Editing a nanobody against an anaerobic benzoate catabolism regulator

The target is the anaerobic benzoate catabolism transcriptional regulator from Bacillota, or possibly one domain of it.

Target sequence: MENNLDNSMILTLFGEQVKNFRTKQYLTQAELAEKSHLHRNSIVLIENGKQNPTLTLMYKLSFALNVKMKDLVDDL

Starting nanobody, numbered sequentially along the chain: EVQLVESGGGVVQPGGSLRLSCVASRILSSFNMMAWYRQTPGNQRDWLATISGTGRLWYADSVKGRFTVSRDNAKNTVYLQMNSLRPEDTALYYCRDADSGYWGQGTLVTVSS

Structure prediction before any mutation:
């Protein structure tokens, strides 16, 4: 059926990757939200593994972070 | 609020080792991400390494293999073990909490013969 237990770990690891790239770019969560045209709360939730990003949301993040989408899911 | 205090800096000869500590004012959860940076005069702070709440590690190419980050959650502390130090590692070293964006005051490392 559903693999909700695996989903939580996937979201946690994805969020850590976003947070790491944001940290390397010297951005605050508010600055990343502005660059990606997303709400700050969405950045907070995604980085903490509490929100499942859509494909288009992942693209906006990759552009704002100046990385490729594959880099956001690397080592997942 | 998070306050960060770096320590362990000093003067060391080339090839030497030094361990820096960063103590946070509150207990870090498993999702807190901490990073180490360094800064030389006239330059921006350079990212060196990141440790995540799940224990994942990222290193800049310039320090990979020589520097190691670890954490002790019971002591609310993150460490930077620096081995095979070179004169170009001379800098003010900072830790940063990725969630709050706060910086510590920095600790000076001087590598000279």
């Amino acid at each position: 059926m559903e693999n909700n237990l695996d989903n939580s770990m996937i979201l946690t690891l994805f969020g850590e990757q976003v947070k790491n790239f944001r940290t390397k770019q010297y951005l605050t969560q508010a600055e990343l939200a502005e660059k990606s045209h997303l709400h700050r709360n969405s950045i907070v939730l995604i980085e903490n593994g509490k929100q499942n990003p859509t494909l288009t949301l992942m693209y906006k993040l990759s552009f704002a972070l100046n990385v490729k989408m594959k880099d956001l899911v690397d080592d997942l | 609020e998070v306050q960060l205090v770096e320590s362990g800096g000093g003067v060391v000869q080339p090839g030497g080792s030094l361990r820096l500590s960063c103590v946070a004012s509150r207990i870090l959860s498993s999702f807190n991400m901490m990073a180490w940076y360094r800064q030389t005069p006239g330059n921006q702070r350079d990212w060196l390494a990141t440790i995540s709440g799940t224990g994942r590690l990222w290193y800049a190419d310039s320090v990979k293999g020589r520097f190691t980050v670890s954490r002790d959650n019971a002591k609310n502390t993150v460490y930077l073990q620096m081995n095979s130090l070179r004169p170009e590692d001379t800098a003010l070293y900072y830790c940063r909490d990725a969630d709050s964006g706060y910086w510590g005051q920095g600790t000076l490392v001087t590598v000279s013969s």

Every structure and every effect on binding described here is computed, not measured in an experiment.

1. Problem: Does M33Q, in the binder's CDR1, damage the interface? Solution: No, it is predicted to benefit binding. Met33 rests against the target's Glu16, Lys19 and Asn20. Gln33 keeps the Lys19 contact and hydrogen-bonds to the Glu16 backbone, so a polar tip of similar reach seems to suit this polar helix. This variant becomes the current lead.

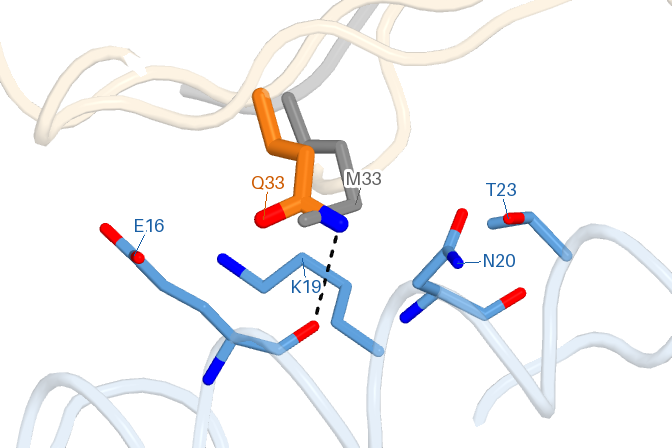
M33Q beside the target's Glu16, Lys19, Asn20 and Thr23, with the old side chain gray, the new one orange and target residues blue. Each close-up shows one of several predicted models, with close polar atoms joined by dashes; the text counts only contacts that most of the models share.

2. Problem: How does binding shift, if at all, with Q33W, R56F and A98E? Solution: Predicted binding drops sharply, and no reliable complex emerges. In CDR2, Arg56 forms a salt bridge with the target's Glu16 and a hydrogen bond to the Leu13 backbone, and phenylalanine can make neither. Added bulk at binder positions 33 and 98 may also hurt. All three edits are dropped.

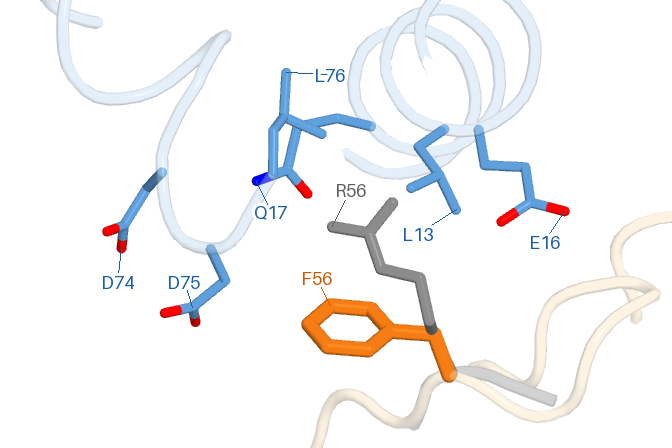
R56F, overlaid on the earlier pose, near the target's Leu13, Glu16 and Gln17.

3. Problem: Do S52K, R56S and D99E reduce binding? Solution: Yes, the predicted loss is large, with no trustworthy pose. The edits disturb Ser52 and Arg56, which both hold the target's Glu16, and lengthen CDR3's Asp99, which pairs with the target's Lys19. Any of these changes could be responsible, and none is kept.

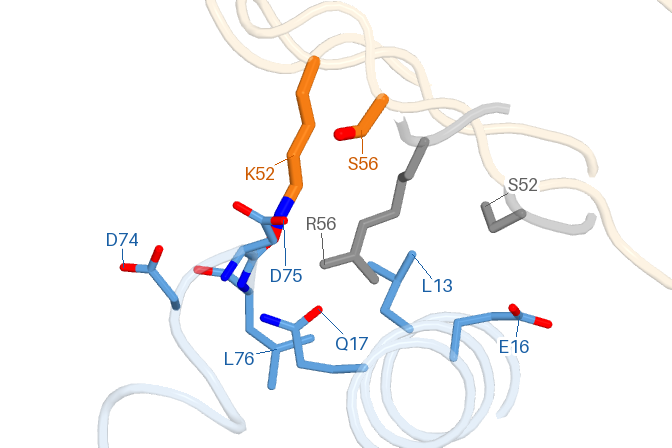
R56S and S52K near the target's Leu13, Glu16 and Gln17.

4. Problem: Does the variant with T50V, T54Y and D99M outperform the current lead? Solution: No, it is expected to underperform badly, and its placement is uncertain. In CDR2, Thr50 hydrogen-bonds to the target's Asn20 and Thr54 to its Glu16, while Asp99 supplies charge. Three greasier side chains probably serve these polar partners poorly. The current lead stands.

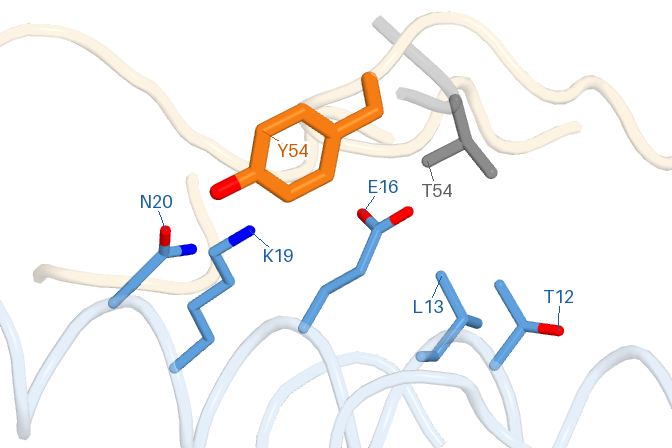
T54Y near the target's Thr12, Leu13 and Glu16.

5. Problem: Does D99N harm the interface? Solution: Yes, binding is predicted to suffer. The binder's Asn99 still reaches the target's Lys19, but a neutral hydrogen bond replaces the salt bridge. Since the shape hardly changes, lost charge attraction is the likely cost. The current lead keeps Asp99.

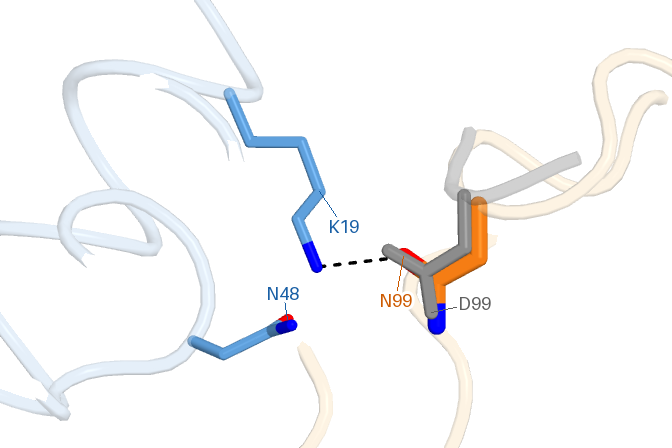
D99N beside the target's Lys19 and Asn48.

6. Problem: Which way, if either, does S100D move binding? Solution: Predicted binding shifts upward. Ser100, in CDR3, has no lasting contact with the target. Asp100 forms a salt bridge with the target's Arg22, lies against Thr28 and Gln29, and hydrogen-bonds to the Gln29 backbone. The carboxylate apparently puts an idle position to work, and this variant becomes the current lead.

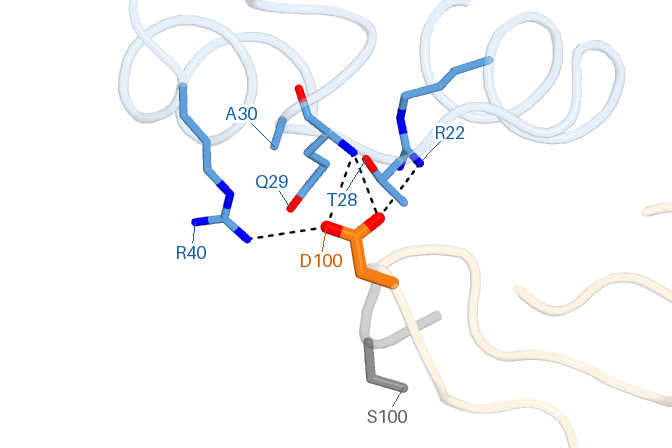
S100D near the target's Arg22, Thr28 and Gln29.

7. Problem: Do T50R, T54N and D99A weaken binding? Solution: Yes, greatly in the prediction, which finds no convincing pose. A long arginine may not fit where Thr50 meets the target's Asn20. Asn54 may also disturb the hold on the target's Glu16, and Ala99 cannot pair with its Lys19. The effects cannot be separated, and all three edits are discarded.

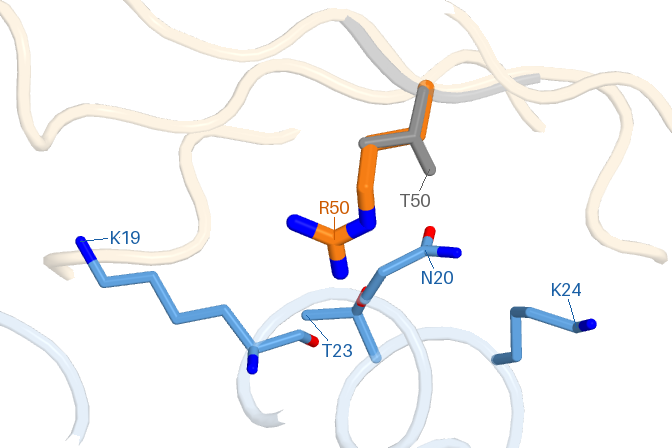
T50R, overlaid on the earlier pose, near the target's Lys19, Asn20, Thr23 and Lys24.

8. Problem: Does the S52I variant beat the current lead? Solution: No, it is predicted to fall far behind, without a dependable pose. The binder's Ser52 sits against the target's Glu16 and hydrogen-bonds to it. Isoleucine removes the hydroxyl and adds branched bulk beside a charged group, and either change could explain the loss. Ser52 stays.

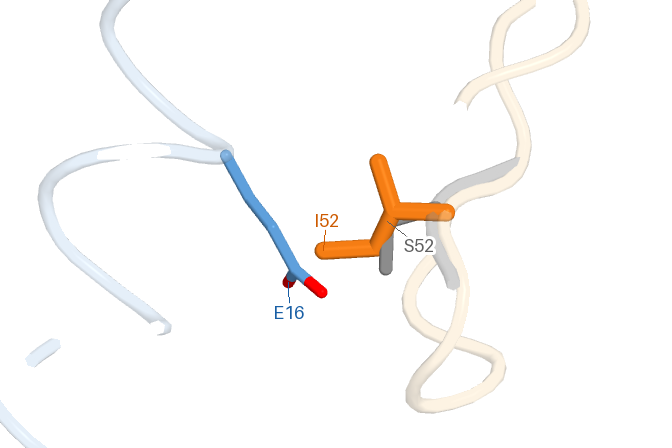
S52I, overlaid on the earlier pose, beside the target's Glu16.

9. Problem: Do F31S, T50D and D99N damage the interface? Solution: No, together they are predicted to benefit binding. In CDR1, Phe31 makes no regular contact, and Ser31 only grazes the target's Lys19. Asp50 keeps the hydrogen bond to the target's Asn20 and adds one to Thr23. Asn99 trades its salt bridge for hydrogen bonds to the target's Lys19 and Gln29 backbone, and no longer holds a negative charge near its Glu47. Elsewhere, framework hydrogen bonds to the target's Tyr26 are lost, and Arg56 replaces Trp58 as the partner of its Gln17. D99N hurt on its own earlier, so its effect may depend on neighbors such as Asp100, or the other edits may outweigh it. All three enter the current lead, with none credited individually.

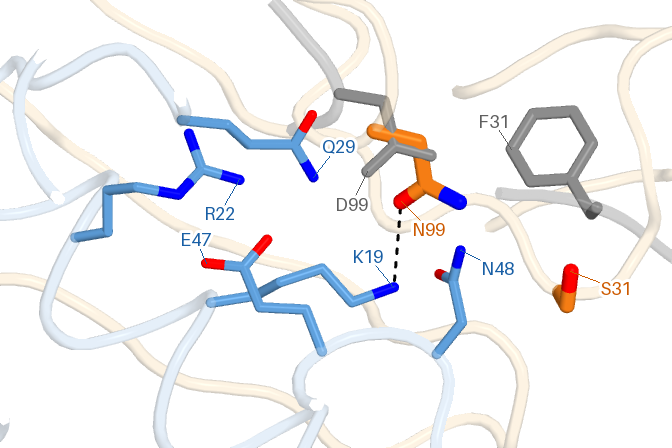
D99N and F31S near the target's Lys19, Arg22, Gln29 and Glu47.

10. Problem: What happens to binding with W58T? Solution: It falls steeply in the prediction, and the binder finds no well-defined position. Trp58, in CDR2, covers the target's Glu16 and Asn20 and hydrogen-bonds to the latter. Threonine is probably too small to replace that broad ring, so Trp58 is retained.

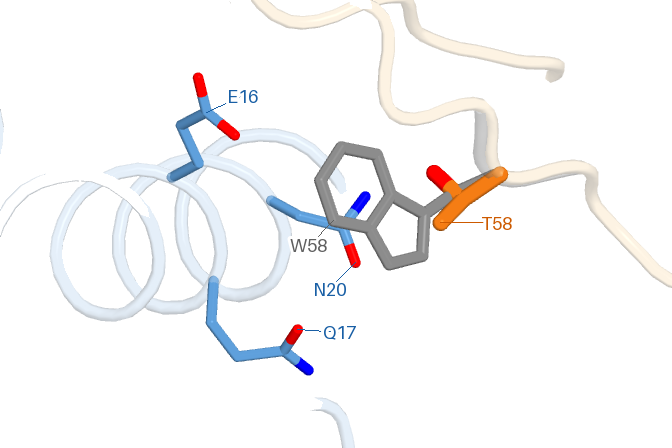
W58T, overlaid on the earlier pose, near the target's Glu16, Gln17 and Asn20.

11. Problem: Does A98L reduce binding? Solution: Yes, a large reduction is predicted, with no credible complex. Ala98, in CDR3, hydrogen-bonds to the target's Arg22 through its own backbone. Leucine could in principle do the same, which suggests that its larger side chain crowds this close approach. Ala98 remains.

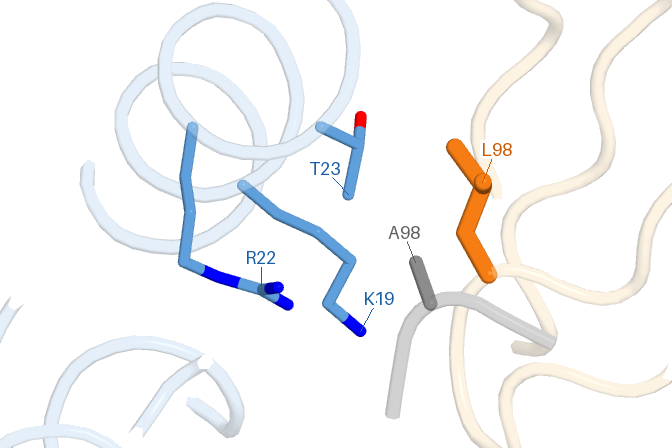
A98L near the target's Lys19, Arg22 and Thr23.

12. Problem: Does the N99T variant outperform the current lead? Solution: No, it is expected to do far worse. The binder adopts a different pose, in which Thr99 has no consistent target contact. Threonine's shorter, branched side chain may be unable to support the hydrogen bonds from Asn99 to the target's Lys19 and Gln29. The edit is dropped.

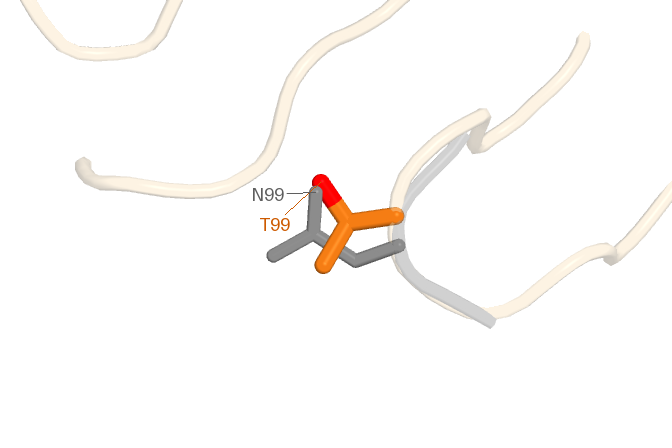
N99T, with the old binder overlaid on the new pose and no target residue near enough to draw.

13. Problem: Does Q33N harm the interface? Solution: Yes, predicted binding suffers severely, and the pose becomes unreliable. Asparagine keeps the amide of the binder's Gln33 but is one carbon shorter, probably too short to reach the target's Glu16 backbone and lie against Lys19. The original methionine also has more reach, which suggests that length matters here. Gln33 stays.

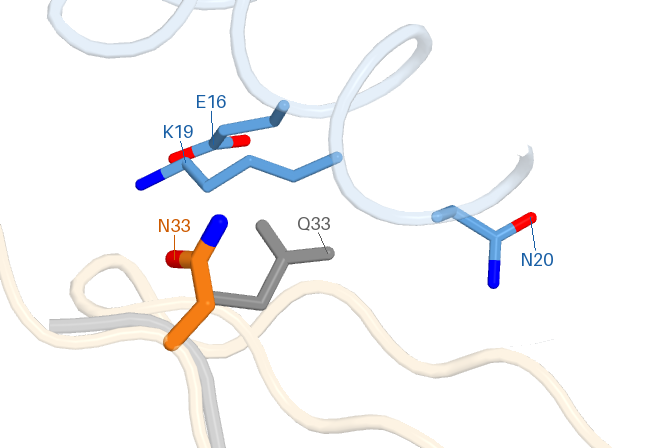
Q33N, overlaid on the earlier pose, near the target's Glu16, Lys19 and Asn20.

14. Problem: How does binding respond to D50N, R56K and N99S? Solution: It shifts far downward in the prediction. Asn50 preserves the hydrogen bonds to the target's Asn20 and Thr23. Lys56, though still positive, leaves the target's Leu13, Glu16 and Gln17 for the Asp75 backbone. Ser99 merely brushes the target, and Gln33 loses its hydrogen bond. The contacts point toward binder positions 56 and 99 without isolating either. None of the edits is kept.

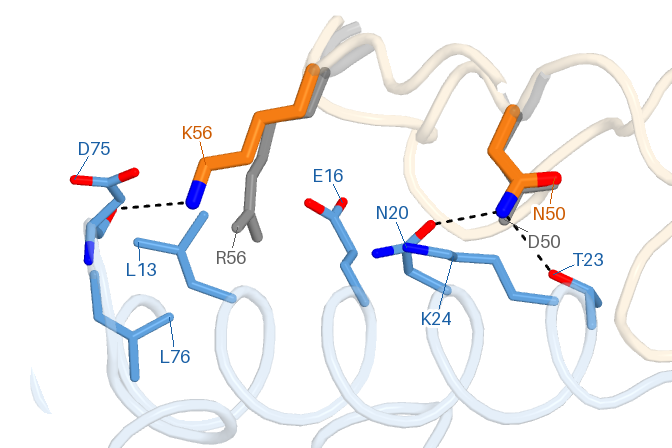
R56K and D50N near the target's Leu13, Glu16, Asn20, Thr23 and Asp75.

15. Problem: Does A98P weaken binding? Solution: Yes, the predicted weakening is large. Pro98 retains the backbone hydrogen bond to the target's Arg22 and adds packing against Lys19 and Thr23, while the framework regains hydrogen bonds to the target's Tyr26. However, Gln33 loses its bond to the target's Glu16, and Asp50 its bond to Thr23. The bulkier, rigid ring may nudge the binder out of position, though this mixed exchange does not fully explain so large a loss. Ala98 is kept.

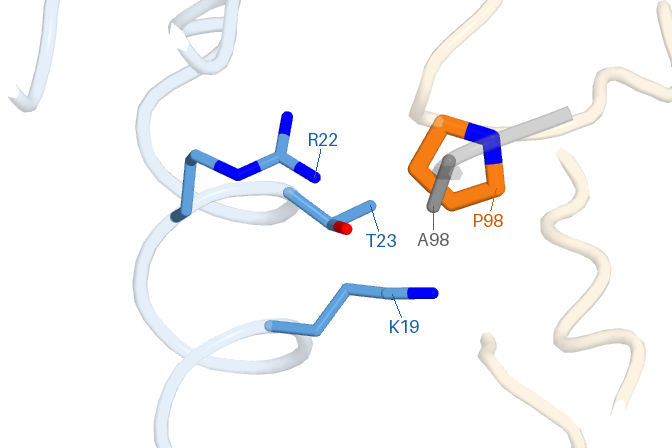
A98P near the target's Lys19, Arg22 and Thr23.

16. Problem: Does the variant with S52A, R56N and N99T surpass the current lead? Solution: No, it is predicted to trail far behind, with no secure pose. Ala52 lacks the hydroxyl and Asn56 the charge that engage the target's Glu16. N99T was already very costly alone, so the share of the other two is unknown. The current lead is unchanged.

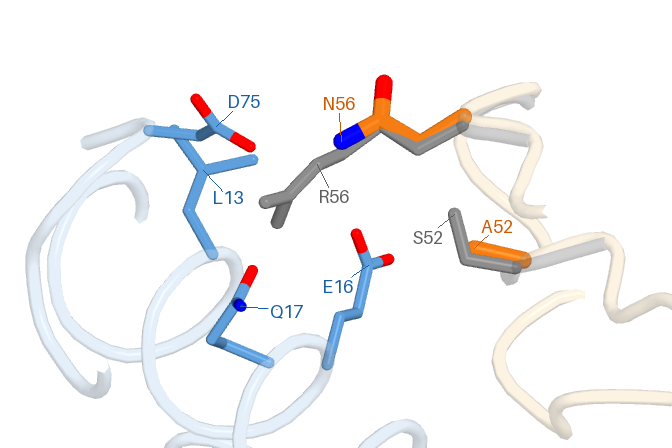
R56N and S52A, overlaid on the earlier pose, near the target's Leu13, Glu16 and Gln17.

The best design is variant 9, carrying F31S, M33Q, T50D, D99N and S100D. It has a confidently modelled interface and is predicted to bind far better than the starting nanobody.

Final sequence: EVQLVESGGGVVQPGGSLRLSCVASRILSSSNQMAWYRQTPGNQRDWLADISGTGRLWYADSVKGRFTVSRDNAKNTVYLQMNSLRPEDTALYYCRDANDGYWGQGTLVTVSS

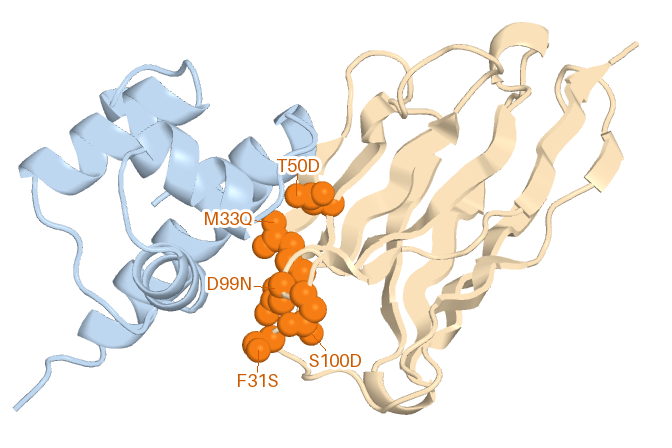
The final complex, with the target pale blue, the binder pale orange and side chains that differ from the start shown as orange spheres.

The predictions favor a binder that meets the target's helix from Leu13 to Lys24 with closely fitted, mostly polar side chains. Around the target's Glu16, they favor small hydroxyls at binder positions 52 and 54, arginine at 56, a broad tryptophan at 58 and the long amide of glutamine at 33. Aspartate at 50 links the target's Asn20 and Thr23, while framework residues Tyr37, Gln44, Arg45 and Trp103 gather around its Tyr26.

In CDR3, the predictions favor a small alanine at 98 and, depending on context, aspartate or asparagine at 99 for the target's Lys19. Aspartate at 100 helps when introduced, although its contacts do not persist in the final model. The clearest things to avoid are nonpolar bulk at 52, leucine or proline at 98, shorter side chains at 33 or 58, and threonine at 99. Every replacement of Arg56 also fares poorly, but always alongside other edits.